Engineer: What surface does the nanobody cover on this target, a DUF2007 domain-containing protein from Methanosarcinales?

The target sequence is MLSRKISVSLCSGKTAFEVNVFTGIDLKRAGKILKAKVITPQIIIFDHGEAEVSLFPAGRMLVKHVKTEDEALQVAKTMLETINGQ

The starting nanobody is QVQLVESGGGLVQTGDSLRLSCAASGRTSSIKPMGWFRQAPGKERELVAAISEFGSYIYYADFAKGRFTISRDNAKNMLYLRMSSLKPEDTAVYYCAASEVGIISRSPEGYDYWGQGTQVTVSS

In silico complex, binder last:
């Protein structure tokens, strides 16, 4: 049963979606778990299949190279499951 | 603590099909996504296809789409790659890989366990 809001919107003129999971993220911990290719205090960047994901401390994500809102939503859910399962 | 062993490689002709298998053993309950990488001489290892723990998400590299099919059988701890319409540029060593986290990375650094590889050679 989900009590957390997740919002998804298409970035203007792009093949990218902004996803907000509305929770603070420890980027250093998340980056290690997600095996991110870039880990900084301000941003982590990781791949999930075709998707490239930028994740920010407040839980905002930019999901590139997906075609639909549903795909972007599933990437965000997979990310949350991954970092919360560790 | 996880061992991966590939099989099924060989010498085939252009247009042929080939099925690769990968057997996982050891602490297989820790495995989440699995994938196939390939490496041709002088090139970097590249992802061919990957499949999530329960098969709900599958990724194919552009060169594999429409020609290759990845699948897994968790009861048997097996990963498969069916390759059809093979071309000389598919010649490579094919590696089975597995990760303990649910993210499907496109880079080799995202995978924790590797097999020794199986050679596929496609003649013209």
């Amino acid at each position: 049963m989900l009590s957390r809001k997740i919002s998804v919107s298409l970035c203007s003129g792009k093949t990218a979606f902004e996803v907000n999971v509305f929770t603070g993220i420890d980027l250093k911990r998340a980056g290690k778990i997600l095996k991110a290719k870039v880990i900084t205090p301000q941003i982590i960047i990781f791949d999930h299949g075709e998707a490239e994901v930028s994740l920010f401390p407040a839980g905002r994500m930019l999901v590139k190279h997906v075609k639909t809102e549903d795909e972007a939503l599933q990437v965000a859910k997979t990310m949350l499951e991954t970092i919360n399962g560790q | 603590q996880v061992q991966l062993v590939e099989s099924g490689g060989g010498l085939v002709q252009t247009g042929d099909s080939l099925r690769l298998s990968c057997a996982a053993s050891g602490r297989t309950s820790s495995i989440k996504p699995m994938g196939w990488f390939r490496q041709a001489p002088g090139k970097e290892r590249e992802l061919v296809a990957a499949i999530s723990e329960f098969g709900s998400y599958i990724y194919y590299a552009d060169f594999a789409k429409g020609r290759f099919t990845i699948s897994r059988d968790n009861a048997k701890n097996m990963l498969y790659l069916r390759m059809s319409s093979l071309k000389p540029e598919d010649t490579a060593v094919y590696y089975c890989a597995a990760s303990e986290v649910g993210i499907i990375s496109r880079s080799p650094e995202g995978y924790d366990y590797w097999g020794q590889g199986t050679q596929v050679t496609v003649s013209s």

Analyst: It covers a patch of strand and loop residues bordered by helices. The structures and outcomes discussed here all come from computation, so they are plausible but untested by experiment. Numbering runs sequentially along each chain, without an antibody scheme.

Engineer: What does S105A do in the binder's CDR3?

Analyst: It is predicted to impair binding. Ser105 only grazes target Asp47, and the mutant has no reliable placement. So light a contact doesn't explain why losing the hydroxyl matters.

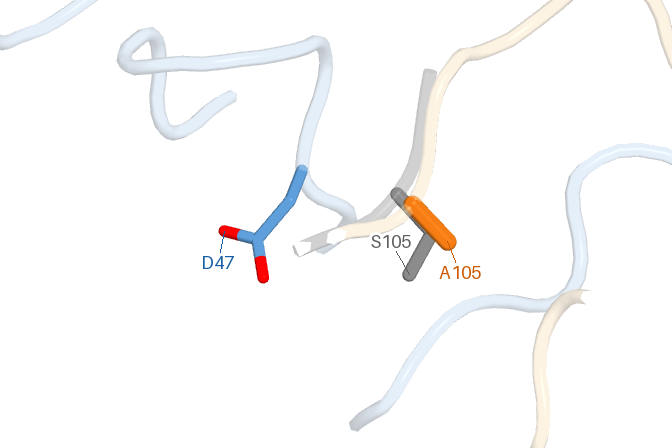
S105A is shown near target Asp47, with the old side chain gray, the new one orange and the target blue. These views use one predicted model apiece and draw its polar contacts as dashes; the text follows the consensus of the predictions, so the two can differ.

Engineer: And Y59H, in CDR2?

Analyst: That is predicted to diminish binding sharply. Binder Tyr59 rests against target Gly49 and Glu50 in a loop. The mutant's pose is uncertain, but histidine's smaller, more polar ring may cover that loop poorly.

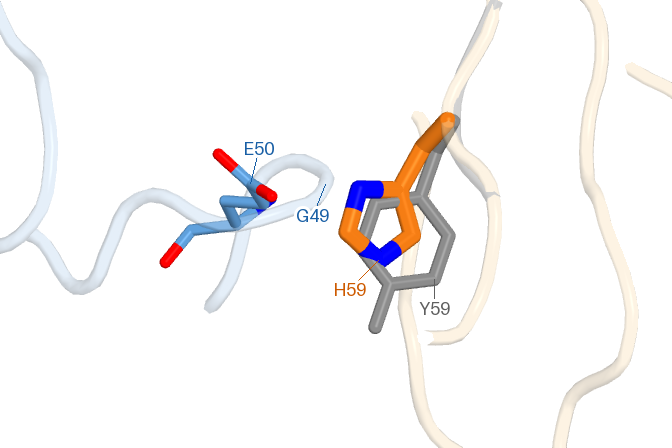
Y59H is overlaid on the parent's pose beside target Gly49 and Glu50.

Engineer: What about Y59D?

Analyst: It is predicted to be very harmful, and no dependable pose emerges. Aspartate removes the ring and would bring a negative charge near target Glu50, either of which could contribute.

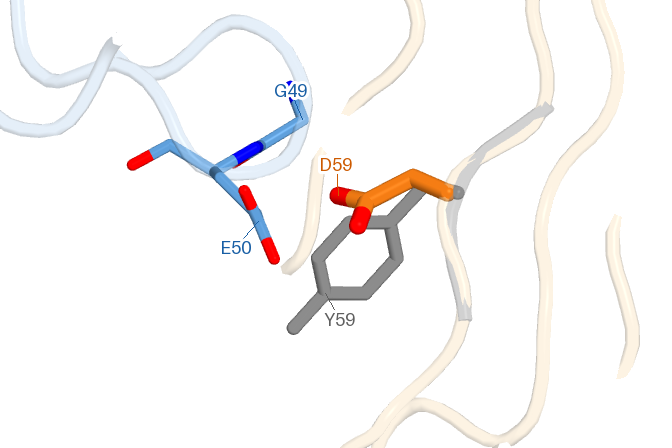
Y59D is laid onto the parent's pose with target Gly49 and Glu50.

Engineer: How does I104V fare in CDR3?

Analyst: It is predicted to impair binding. Binder Ile104 nestles against target His48 and Gly49, and its backbone hydrogen-bonds to His48 and to the backbone of Gly49. Valine's contacts are uncertain, but being a carbon shorter, it may fill the space less well.

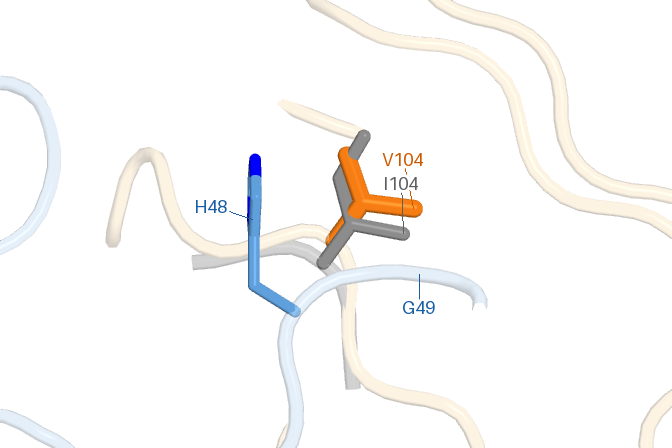
I104V appears with target His48 and Gly49.

Engineer: And I104S?

Analyst: This mutation is predicted to impair binding severely, leaving no clear pose. Serine has the same backbone groups, so isoleucine's nonpolar bulk may be what seats them against the target.

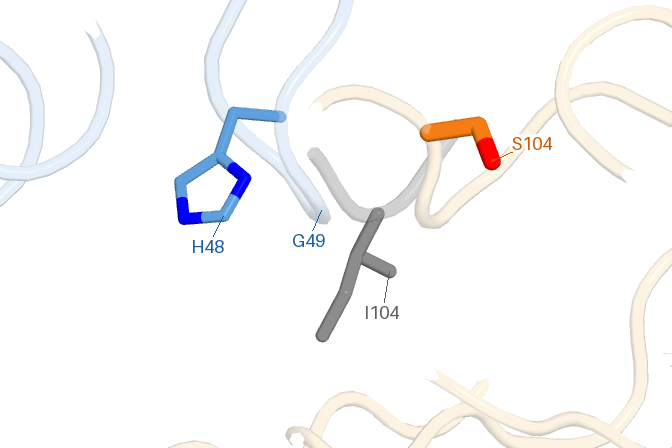
I104S is superimposed on the parent's pose near target His48 and Gly49.

Engineer: What happens with F54K in CDR2?

Analyst: It is predicted to improve binding, and the mutant becomes the parent sequence. Neither residue makes a lasting target contact. Elsewhere, binder Asp62 no longer sits close to the like charge of target Glu50. That could help, though the contacts don't show how position 54 would cause it.

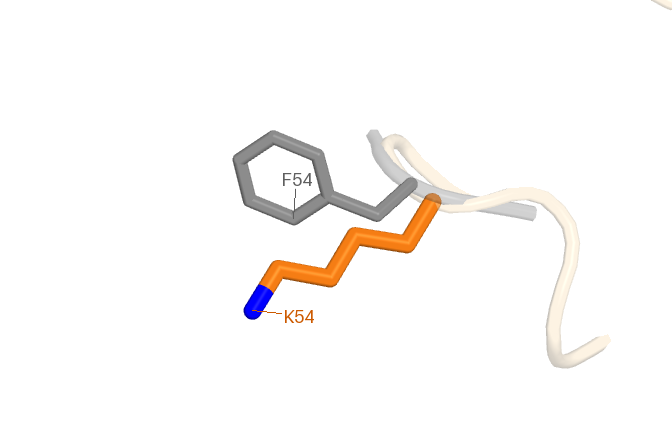
F54K is shown with no target residue near enough to draw.

Engineer: What about I104T with Y111D, both in CDR3?

Analyst: Together they are predicted to be very harmful. In the parent sequence, Ile104 holds target His48 and Gly49, while Tyr111 just brushes target Lys35. The mutant cannot be placed reliably. Threonine may be too small and polar, but the two effects can't be separated.

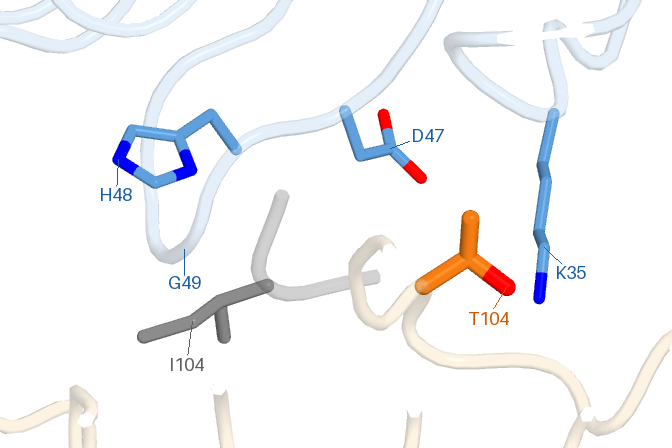
I104T is overlaid on the parent's pose with target Lys35, Asp47, His48 and Gly49.

Engineer: And Y59R with I104V?

Analyst: The pair is predicted to diminish binding greatly, and its pose is unresolved. Both original side chains lean on target Gly49, with Tyr59 also covering Glu50 and Ile104 covering His48. Valine alone does less harm in the starting design, which suggests that arginine replaces the ring poorly despite the acidic neighbor.

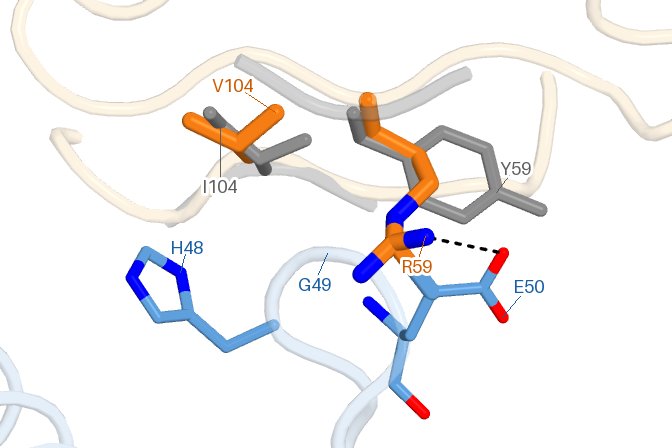
I104V and Y59R appear beside target His48, Gly49 and Glu50.

Engineer: What do R106G and D112A do in CDR3?

Analyst: They are predicted to impair binding badly. Binder Arg106, though near the like charge of target Lys37, forms a salt bridge with Asp47 and hydrogen-bonds to the backbone of Gly49 and Glu50. Binder Asp112 pairs with target Lys35. The mutant has no trustworthy pose, plausibly because glycine and alanine can supply none of these side-chain bonds.

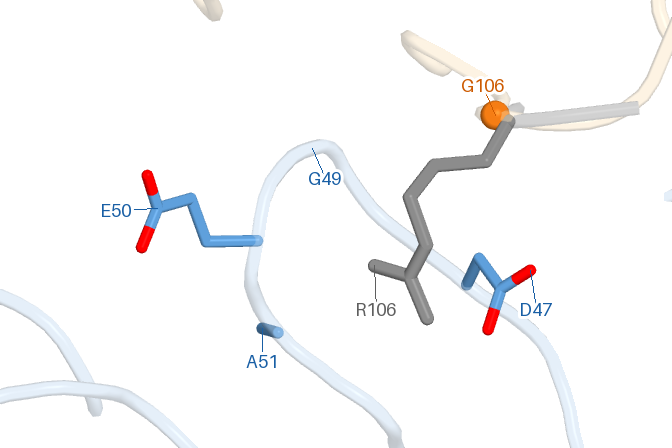
R106G is laid onto the parent's pose near target Asp47, Gly49, Glu50 and Ala51.

Engineer: How about Y57E in CDR2, combined with I104T?

Analyst: That is predicted to be highly harmful, with no settled pose. Binder Tyr57 lies against target Gly49 and hydrogen-bonds to the backbone of Glu50, a residue that glutamate might repel. Threonine may also loosen the hold on target His48 and Gly49, so neither mutation takes the blame alone.

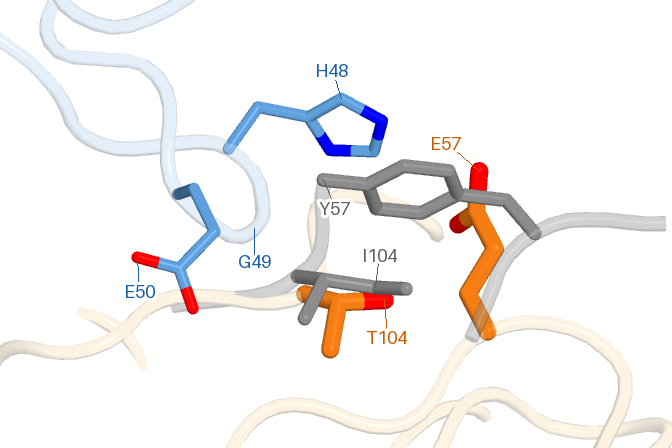
I104T and Y57E are shown with target His48, Gly49 and Glu50.

Engineer: What about P33A in CDR1 with S107R in CDR3?

Analyst: These are predicted to boost binding, and both join the parent sequence. Binder Ser107 has no persistent contact, whereas Arg107 hydrogen-bonds to the backbone of target Lys35 and Ala36 and lies along Lys37. Arginine's long reach and hydrogen-bond donors suit exposed backbone carbonyls, which may explain the gain, even as binder Val101 loses contact with Lys35. Binder position 33 has no stable contact either way, but an indirect contribution remains possible.

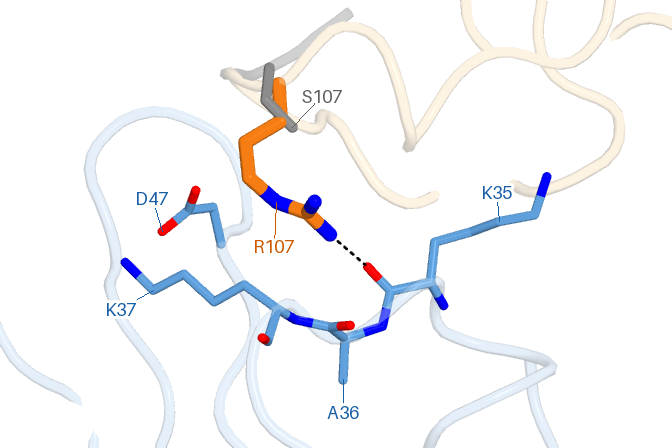
S107R appears with target Lys35, Ala36, Lys37 and Asp47.

Engineer: And K54F, restoring the phenylalanine, together with V101T in CDR3?

Analyst: The combination is predicted to be helpful and becomes the parent sequence. Position 54 still has no regular target partner, Thr101 touches target Thr82 just as valine does, and binder Tyr57 loses a contact with target His48. Threonine keeps valine's branched shape while adding a hydroxyl, which might suit a polar neighbor, but the contacts don't explain the gain or assign it to either mutation.

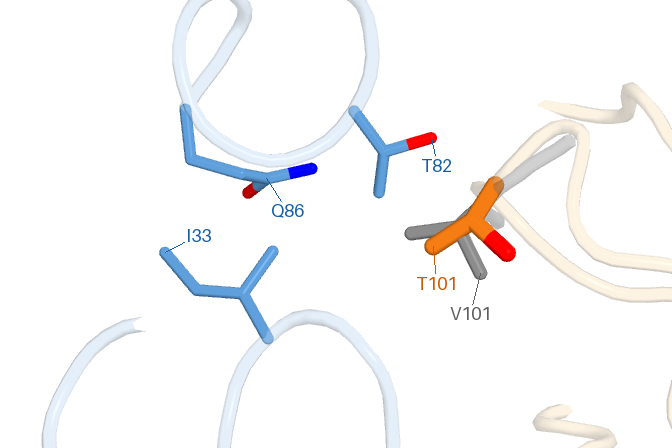
V101T is shown with target Ile33, Thr82 and Gln86.

Engineer: What comes of R106K with D112E?

Analyst: They are predicted to diminish binding, although both charges are preserved. In this parent sequence, Arg106 presses against target Asp47 and hydrogen-bonds to the backbone of Gly49. Lysine merely skims those residues and Glu50. Binder Glu112 keeps the salt bridge to target Lys35, so the loss of arginine's broad, flat head is the likelier cause.

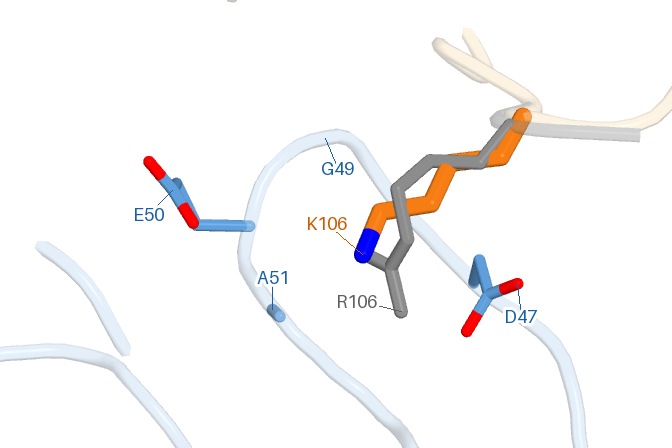
R106K appears beside target Asp47, Gly49, Glu50 and Ala51.

Engineer: And Y111R?

Analyst: It is predicted to be very harmful. Binder Tyr111 hardly meets target Lys35, and the mutant's placement is unclear, so the contacts say little. Arginine might repel that lysine, or the ring might support the shape of CDR3, which would also fit the mutant containing Y111D.

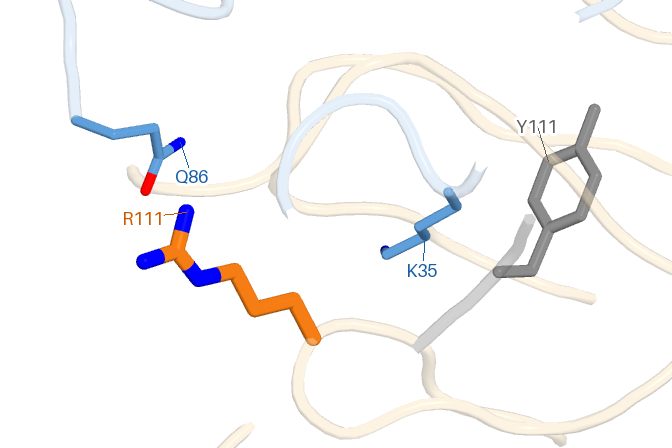
Y111R is superimposed on the parent's pose near target Lys35 and Gln86.

Engineer: What does I104Y do?

Analyst: It is predicted to impair binding greatly, and no convincing pose replaces isoleucine's fit against target His48 and Gly49. Since smaller residues also fare worse, the site seems to select for shape as well as nonpolar bulk.

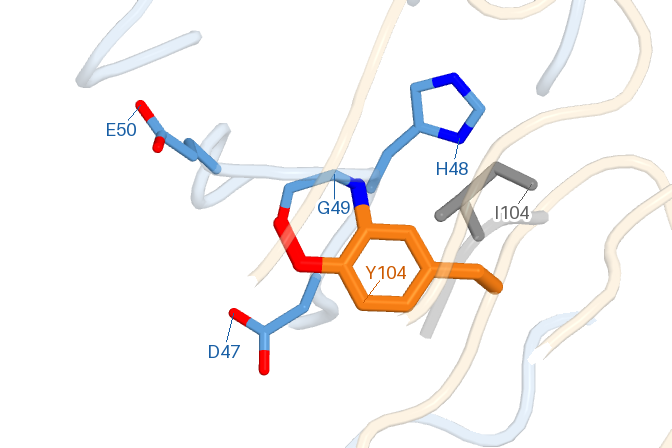
I104Y is shown among target Asp47, His48, Gly49 and Glu50.

Engineer: How about S29F in CDR1 with R107S?

Analyst: This mutant is predicted to diminish binding steeply, so the parent sequence stands. Binder position 29 has no consistent contact before or after, while Ser107 gives up arginine's bond to the backbone of target Lys35 and its contact with Lys37. That again points toward Arg107, although no mutant changes it alone.

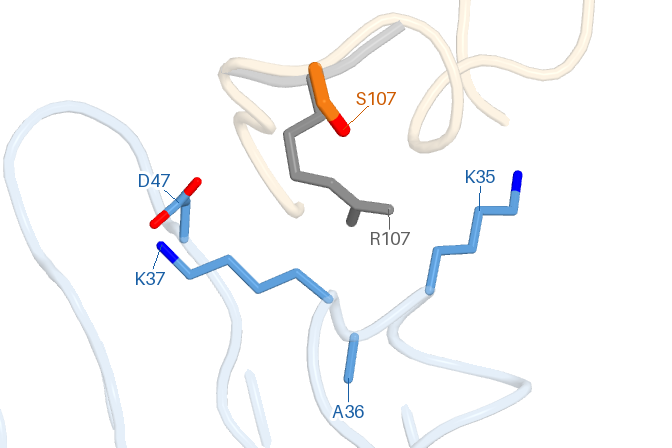
R107S appears with target Lys35, Ala36, Lys37 and Asp47.

Engineer: Which design comes out best overall?

Analyst: The one carrying P33A, V101T and S107R, with Phe54 restored. It is predicted to bind far better than the start, with moderate confidence in its modelled interface.

Its sequence is QVQLVESGGGLVQTGDSLRLSCAASGRTSSIKAMGWFRQAPGKERELVAAISEFGSYIYYADFAKGRFTISRDNAKNMLYLRMSSLKPEDTAVYYCAASETGIISRRPEGYDYWGQGTQVTVSS

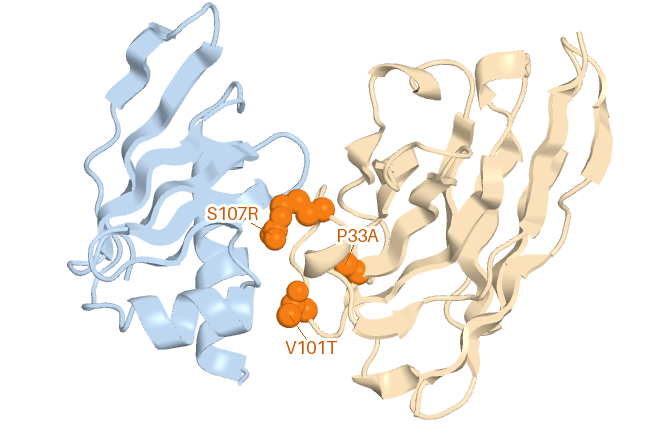
The final complex shows the target in pale blue and the binder in pale orange, with side chains that differ from the start as orange spheres.

Engineer: What does this target want from a binder?

Analyst: The predictions favor a close fit around target Asp47 through Glu50. On the binder, that means isoleucine at 104 with its backbone hydrogen bonds, tyrosine at 59, and probably tyrosine at 57 and arginine at 106. Alongside, they favor arginine at 107 to reach the backbone of target Lys35, and an acidic residue at 112 to meet its charge. Binder Ile103 covers the hydrophobic target residues Leu34 and Phe46, and framework Lys65 pairs with target Glu50, though no mutant probes either binder position.

The predictions disfavor shrinking or enlarging Ile104, replacing the tyrosines at 57, 59 or 111 with charged residues, and shortening either arginine. They also favor keeping Ser105 and Tyr111, where a light contact does not mean a position is free to change.